# Mutations in a minibinder against a bacterial abasic site processing protein

The target was a bacterial abasic site processing protein.

Target sequence: MCGRFALYSSFAAIKEYADILFELGKLDPNYNIAPGQIIPTIVKNKDGNLLEPARWGLVPFWAKDPQIGYKMINARAETVAEKPSYRAAFKYRRCLIPANGFYEWRKPDKQPFFVHLKDRELFTFAGIWEDWSSDDGSQIRTCSIITTEPNEIMGQIHNRMPVILSRQKEMDWLSNNNKNELLALLQPYDSEEMSMYEISKAVNSPKNNGQELLKRKLG

Starting binder sequence: MIWIEKRGGRVTRIYIFNSDNISVARLDGDELRISRSFASSLSEEEIEETIETLREYLPFLSPAQRRFVEELIRMLEEELERRRRRR

Co-folded model of the target and the binder:
């Protein structure tokens, strides 16, 4: 399960990265993004690319209770096109989720690692989103990160990884309407382009949100 | 939390989220949507931060948007006053 990540790039960096059409008044760094938080997502409409706030933890549009979203922070690539909770969003409501890296805990000893790309700080996860409305006029846009089998580096610590899209695949994910072509995008990222290192267990508390969380644990 | 978008020096969207991260007020162009639980669903700190931010952005609003945002501020101020009386 991918359940924690970081986004500390400025809005200006994200705007340049994804050619976002507008200015955002404020986007604070978050070194410890946890489920249930509002996160930026990149979506495409006819006018171009937009940044939309979404709560992490997908609530299907047909759901009666929005609490179901706490269980739906990840969608498995192997079933996303078919599961009732995800298939409509997979078909019609895809997004990119910007990130600088993510955290995984090695299973035997629960040692946290920070996982990142070697050649660039900013990248995107493949995601899906849904809109849900309550009777009192409140609205929730929610999202889920798509996961896949681990590559070689991730397999050393965990049995899943988030789908990271290469720059060439990002617009295809947002724009394509062919199911098989979309599914083909949901592959593990190239292991040789990724790196990871041990960090302190301070990341375990989502209340800790400073850049010190990324400090390499020296042995 | 408050999310404010601008384009060409003008506000295009405002989202106001409560402590459960649900959108309880949304201004999109000249359309305003407010939930029945808008002000009551925010903590005092969230209300204060929201008022401060909304006032900061008043110069970037159209006249119609300004009327809507001033009403939002008024609703938030009334909720703060109500809570302070109950202490």
């Amino acid at each position: 399960m991918c359940g924690r990540f970081a986004l500390y790039s400025s809005f200006a960096a994200i705007k340049e990265y994804a050619d976002i059409l507008f200015e955002l008044g404020k986007l604070d760094p978050n070194y410890n993004i946890a489920p249930g938080q509002i996160i930026p997502t990149i979506v495409k409409n006819k006018d171009g690319n937009l940044l939309e706030p979404a709560r992490w933890g997908l609530v299907p549009f047909w759901a009666k209770d929005p609490q179901i979203g706490y269980k739906m922070i990840n969608a498995r690539a192997e079933t996303v096109a078919e599961k009732p909770s995800y298939r409509a969003a997979f078909k019609y409501r895809r997004c990119l989720i910007p990130a600088n890296g993510f955290y995984e805990w090695r299973k035997p000893d629960k040692q946290p690692f920070f996982v990142h790309l070697k050649d660039r700080e900013l990248f995107t996860f493949a995601g899906i989103w849904e809109d849900w409305s309550s009777d009192d006029g409140s609205q929730i846009r929610t999202c889920s990160i798509i996961t896949t089998e681990p590559n070689e580096i991730m397999g050393q610590i965990h049995n899943r990884m988030p789908v990271i899209l290469s720059r060439q695949k990002e617009m295809d994910w947002l724009s394509n309407n062919n199911k098989n072509e979309l599914l083909a995008l949901l592959q593990p990222y190239d292991s040789e382009e990724m790196s990871m290192y041990e960090i302190s267990k301070a990341v375990n508390s989502p209340k800790n949100n400073g850049q010190e969380l990324l400090k390499r644990k020296l042995g | 939390m408050i999310w404010i978008e601008k384009r060409g020096g003008r506000v295009t969207r405002i989202y106001i989220f409560n402590s459960d991260n649900i959108s309880v007020a949304r201004l999109d162009g000249d359309e305003l949507r407010i939930s029945r639980s808008f002000a009551s669903s925010l903590s005092e700190e969230e209300i204060e931060e929201t008022i401060e931010t909304l006032r900061e952005y008043l110069p970037f609003l159209s006249p119609a948007q300004r009327r809507f945002v001033e009403e939002l501020i008024r609703m938030l101020e009334e909720e703060l006053e109500r809570r302070r009386r109950r202490r």

All structures and effects described here were computed, and none was checked by experiment.

## Variant 1

The starting binder, the initial reference, received lysine 6 to glutamate, asparagine 21 to arginine, serine 35 to glycine and glutamate 49 to asparagine. Predicted binding was much weaker. No reliable binding arrangement emerged, so the new contacts could not be assessed. Asn21 had hydrogen-bonded to the backbone of target Gly36 and rested against target Ile38 and Arg55, where another arginine may have been repelled.

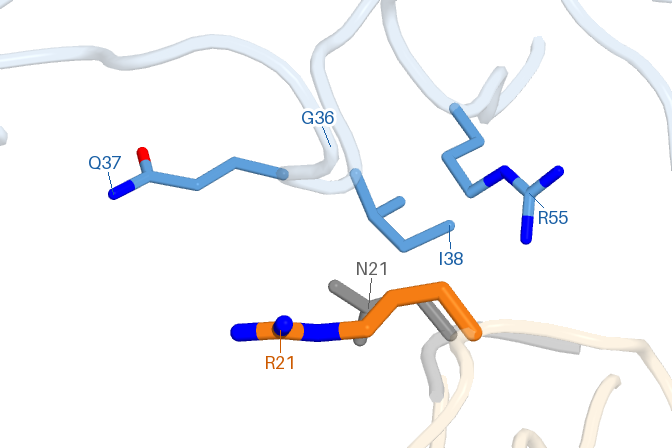
Asparagine 21 to arginine near target Gly36, Ile38 and Arg55, with the old side chain gray, the new one orange and target residues blue. The close-ups each come from a single predicted structure, whose polar contacts are dashed; the text follows the consensus of the predictions, so the two can differ.

## Variant 2

With isoleucine 4 to valine, lysine 6 to leucine, isoleucine 22 to tryptophan and serine 23 to valine, predicted affinity was higher. Binder strand positions 4, 6 and 23 kept their backbone hydrogen bonds to target Gly25, Glu23 and Gln139, respectively. Ile22 had contacted target Ser138 and Ile140, and the broad tryptophan ring also reached Pro66, Trp132, Ser134 and Gln139. That extra coverage was a plausible, though not isolated, source of the gain. This variant became the reference.

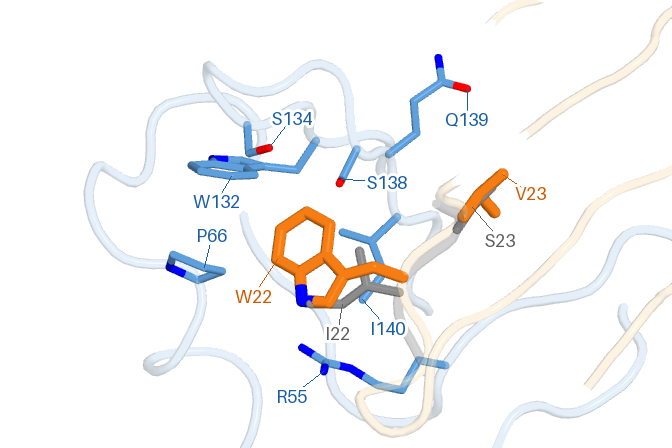
Isoleucine 22 to tryptophan and serine 23 to valine near target Pro66, Trp132, Gln139 and Ile140.

## Variant 3

Glutamate 5 to serine, arginine 7 to tyrosine, asparagine 21 to glycine and arginine 36 to proline were together predicted to destabilize the complex. Tyr7 gained contact with target Phe22, while Ser5 lost it. Gly21 gave up the hydrogen bond to target Gly36. Pro36, lacking a backbone amide hydrogen, kept neither of Arg36's bonds to target Asp135 and Asp136. The reference was retained.

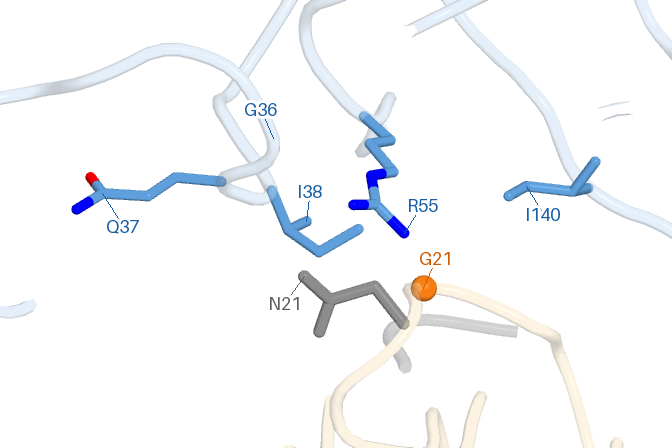
Asparagine 21 to glycine near target Gly36, Ile38 and Arg55.

## Variant 4

The modelled interaction became much weaker with leucine 6 to methionine, valine 24 to isoleucine and serine 35 to aspartate. Met6 preserved the backbone bond, and position 24 had little contact to lose. Binder loop residue Ser35 had nestled against target Asp136, Gly137 and Ser138, whereas Asp35 only grazed Ser138, possibly repelled by Asp136.

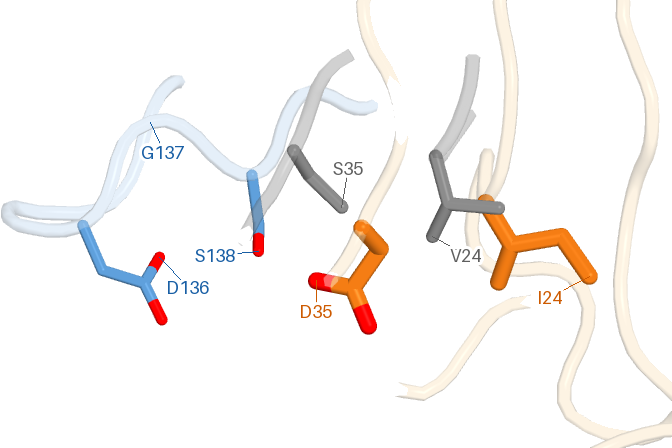
Serine 35 to aspartate and valine 24 to isoleucine near target Asp136, Gly137 and Ser138.

## Variant 5

A variant carrying arginine 13 to lysine, tyrosine 15 to glutamate and valine 24 to phenylalanine was predicted to bind much worse. Lys13 maintained the salt bridge to target Glu52, and Phe24 remained peripheral. Glu15 lost the tyrosine's hydrogen bond to target Glu52 and most of its contact with target Pro53. A carboxylate probably suited neither the acidic neighbor nor the nonpolar ring.

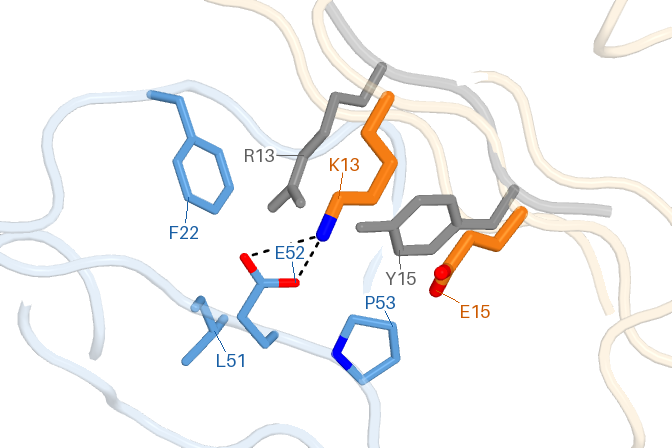
Arginine 13 to lysine and tyrosine 15 to glutamate near target Glu52 and Pro53.

## Variant 6

Methionine 1 to phenylalanine, tryptophan 3 to tyrosine and arginine 36 to tyrosine gave much lower predicted affinity. Phe1 still met target Ile38. Trp3, on the binder's first strand, had spanned target Leu24, Pro40, Leu51, Glu52 and Pro53. The smaller tyrosine covered only Leu24 and Pro53, which a new hydrogen bond to the Leu51 backbone may not have offset. Tyr36 also lost the bond to target Asp135.

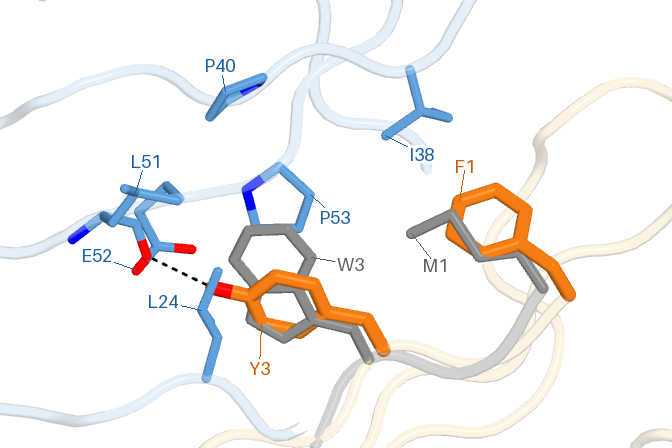
Tryptophan 3 to tyrosine and methionine 1 to phenylalanine near target Leu24, Ile38, Leu51 and Pro53.

## Variant 7

Combining tryptophan 3 to phenylalanine, arginine 13 to serine and phenylalanine 17 to tryptophan was predicted to destabilize the complex severely. The binder could not be placed with certainty. The mutations shrank the ring at position 3, removed the charge paired with target Glu52 and added bulk where Phe17 had met target Ile38 and Pro53. Any of these could have contributed.

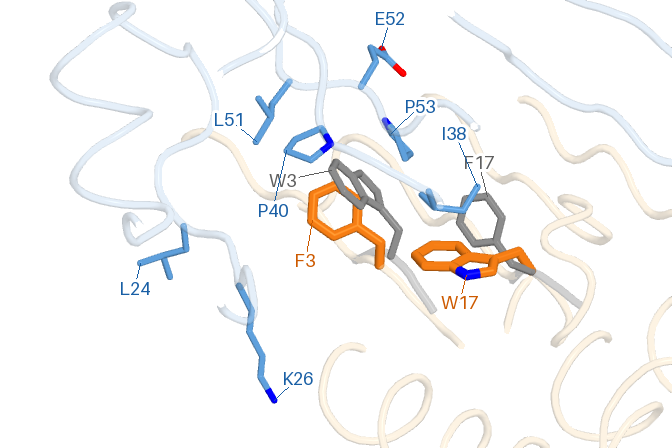
Tryptophan 3 to phenylalanine and phenylalanine 17 to tryptophan near target Leu24, Ile38 and Pro53.

## Variant 8

Predicted binding was far weaker after valine 4 to serine, tyrosine 15 to arginine and tyrosine 57 to phenylalanine. Ser4 kept its backbone bond to target Gly25, while Phe57, in a binder helix, lost a marginal contact there. Despite its complementary charge, Arg15 engaged neither target Glu52 nor Pro53, suggesting that nonpolar contact mattered more at this position.

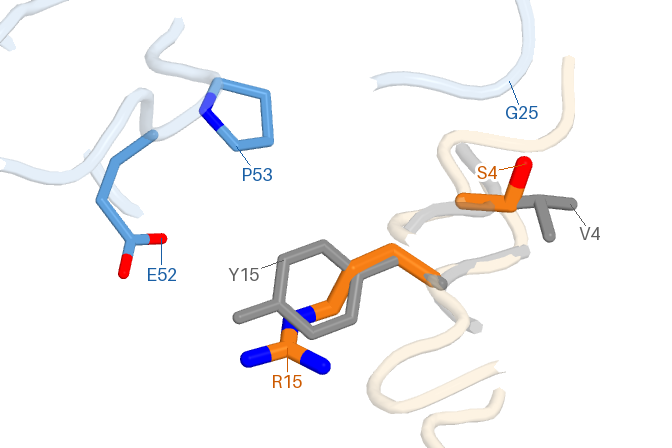
Valine 4 to serine and tyrosine 15 to arginine near target Gly25, Glu52 and Pro53.

## Variant 9

Aspartate 20 to glutamate, serine 35 to alanine and leucine 42 to methionine were jointly predicted to stabilize the complex. Glu20 kept the backbone bond to target Arg55, and Met42 lay outside the interface. Ala35 lost a hydrogen bond to target Ser138 but stayed against residues 136 to 138, so small size may have mattered more than the hydroxyl. Binder Ser37 and Tyr57 gained hydrogen bonds to target Asp136 and Gly25, respectively. All three mutations entered the reference.

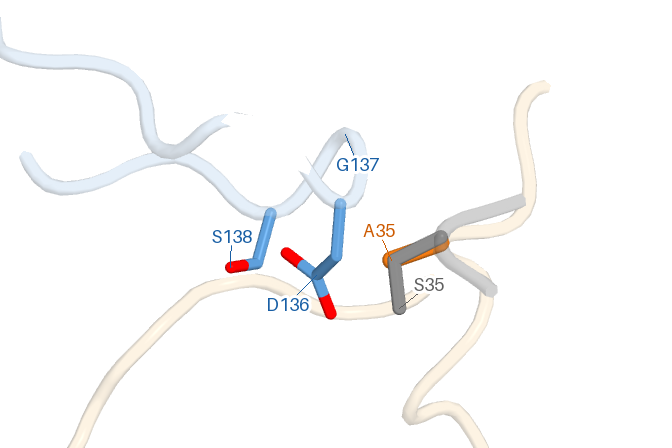
Serine 35 to alanine near target Asp136, Gly137 and Ser138.

## Variant 10

With arginine 33 to glutamine and serine 37 to tyrosine, the binder was predicted to bind far worse. Position 33 only brushed target Gln139 in either form. Ser37 had bonded to target Asp136 through both backbone and side chain, but Tyr37 made no lasting contact. Neighboring Ala35 and Arg36 also lost contacts, suggesting that the bulky ring unseated the binder loop.

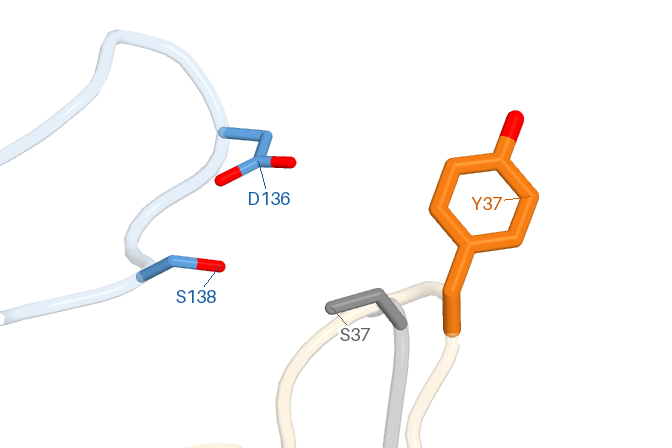
Serine 37 to tyrosine near target Asp136 and Ser138.

## Variant 11

Glutamate 5 to aspartate, leucine 6 to valine and arginine 13 to glycine greatly weakened the modelled interaction. Asp5 contacted target Phe22, and Val6 retained the backbone bond to target Glu23. Gly13 abolished the salt bridge to target Glu52, the likeliest cost, although glycine may also have loosened the binder's second strand.

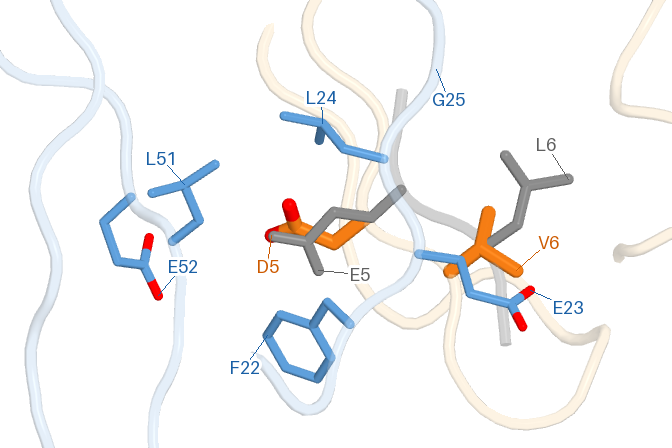
Glutamate 5 to aspartate and leucine 6 to valine near target Phe22, Glu23 and Leu24.

## Variant 12

Predicted affinity fell sharply with tryptophan 3 to histidine, arginine 7 to valine, tryptophan 22 to phenylalanine and arginine 36 to asparagine. Val7 still met target Phe22. His3 covered only target Leu24 and Pro53, binder Phe22 no longer reached target Ser134, and Asn36 kept just the backbone bond to target Asp136. The smaller side chains apparently left too much surface uncovered.

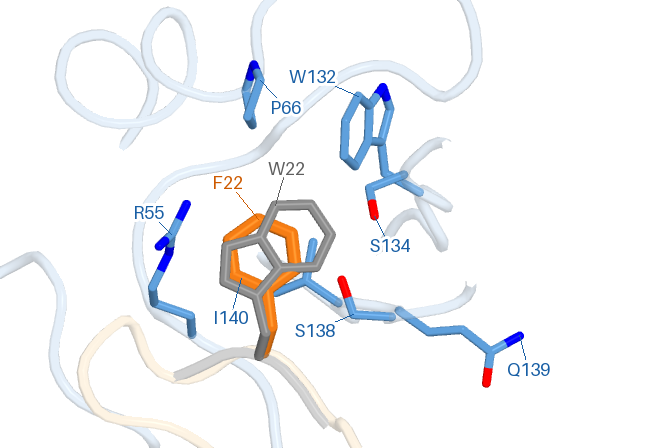
Tryptophan 22 to phenylalanine near target Pro66, Trp132, Ser134 and Ile140.

## Variant 13

Arginine 13 to glutamate, glutamate 20 to glutamine and serine 37 to glutamate resulted in much weaker predicted binding. Gln20 preserved the backbone bond to target Arg55. Glu13 replaced the salt bridge with a like charge beside target Glu52, and Glu37 lost both bonds to target Asp136. Repulsion at these acidic sites probably contributed.

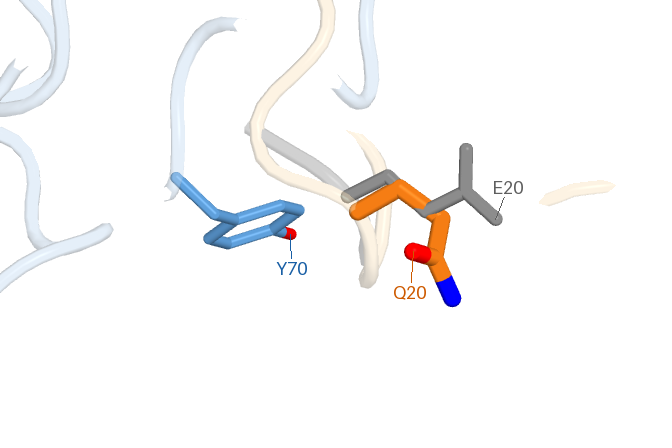
Glutamate 20 to glutamine, shown with target Tyr70.

## Variant 14

Glutamate 20 to arginine together with serine 37 to alanine was predicted to destabilize the complex strongly. No dependable bound structure was obtained. Arg20 may have been repelled by target Arg55, and Ala37 lacked the hydroxyl that had bonded to target Asp136, but the two effects could not be separated.

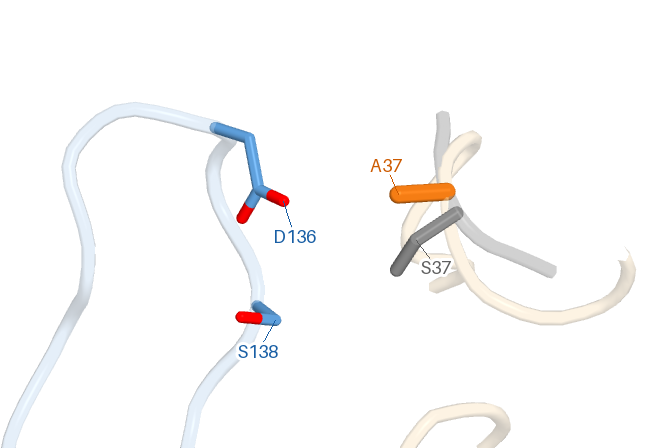
Serine 37 to alanine near target Asp136 and Ser138.

## Variant 15

For valine 23 to serine and alanine 35 to phenylalanine, predicted affinity was far lower. The binder's placement was uncertain. Serine had been compatible with pairing to target Gln139 in the starting design, so suspicion fell on Phe35, whose ring may not have fitted against target residues 136 to 138.

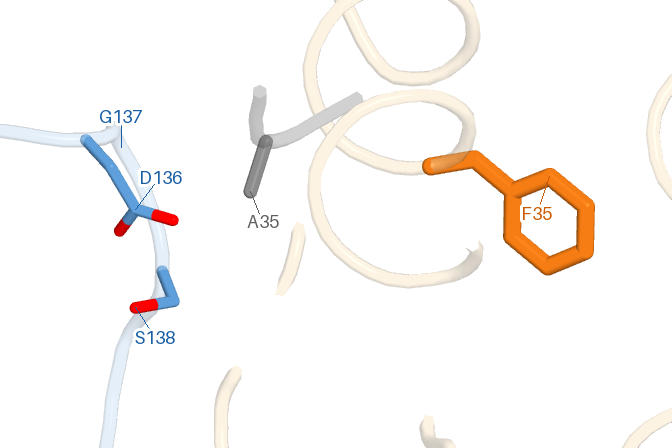
Alanine 35 to phenylalanine, overlaid on the reference's pose near target Asp136, Gly137 and Ser138.

## Variant 16

Tyrosine 15 to leucine and binder glutamate 52 to arginine made the modelled interaction stronger. Leu15 gave up the hydrogen bond to target Glu52 but, unlike glutamate or arginine at this position, stayed against target Pro53. Binder Arg52 made no persistent contact, though it might have complemented the acidic target from a distance. The contacts did not clearly explain the gain. Both mutations were kept.

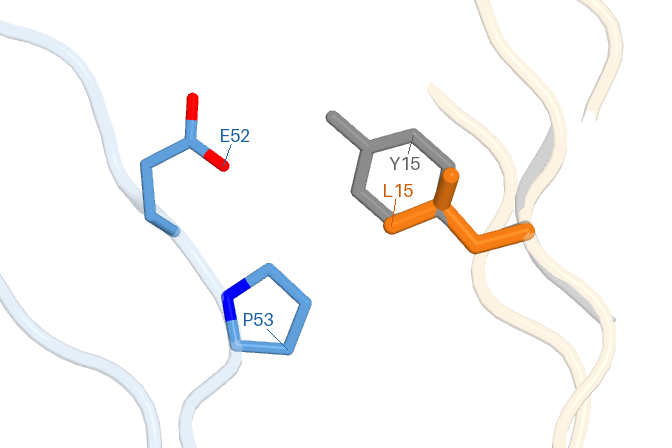
Tyrosine 15 to leucine near target Glu52 and Pro53.

## Final design and target preferences

Variant 16, which included the mutations of variants 2 and 9, was the best design. It was predicted to bind far better than the starting binder, with a confidently modelled interface.

Final binder sequence: MIWVELRGGRVTRILIFNSENWVVARLDGDELRIARSFASSMSEEEIEETIRTLREYLPFLSPAQRRFVEELIRMLEEELERRRRRR

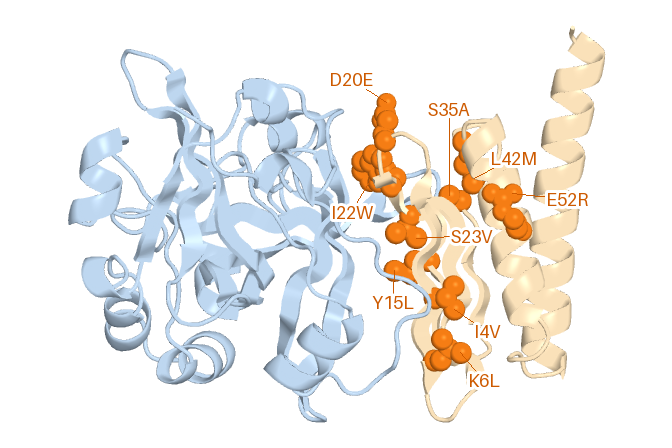
The final complex, with the target pale blue, the binder pale orange and side chains differing from the start as orange spheres.

Most mutations were tried in groups, so individual preferences remained inferences. The predictions favored backbone pairing of binder positions 4, 6 and 23 with target Gly25, Glu23 and Gln139, flanked by large aromatics: Trp3 over target Leu24, Leu51 and Pro53, and Trp22 over target Pro66, Trp132 and Ile140. They also favored nonpolar Leu15 and Phe17 against target Pro53, Arg13 opposite target Glu52, and acidic residue 20 and Asn21 beside target Arg55. At the target's Asp135 to Ser138 turn, the preferred binder loop had a small Ala35, followed by Arg36 and Ser37 for hydrogen bonding.

The predictions argued against smaller rings at binder positions 3 and 22, charge at 15, loss of positive charge at 13, arginine at 20 or 21, proline at 36, and bulky or acidic side chains at 35 and 37.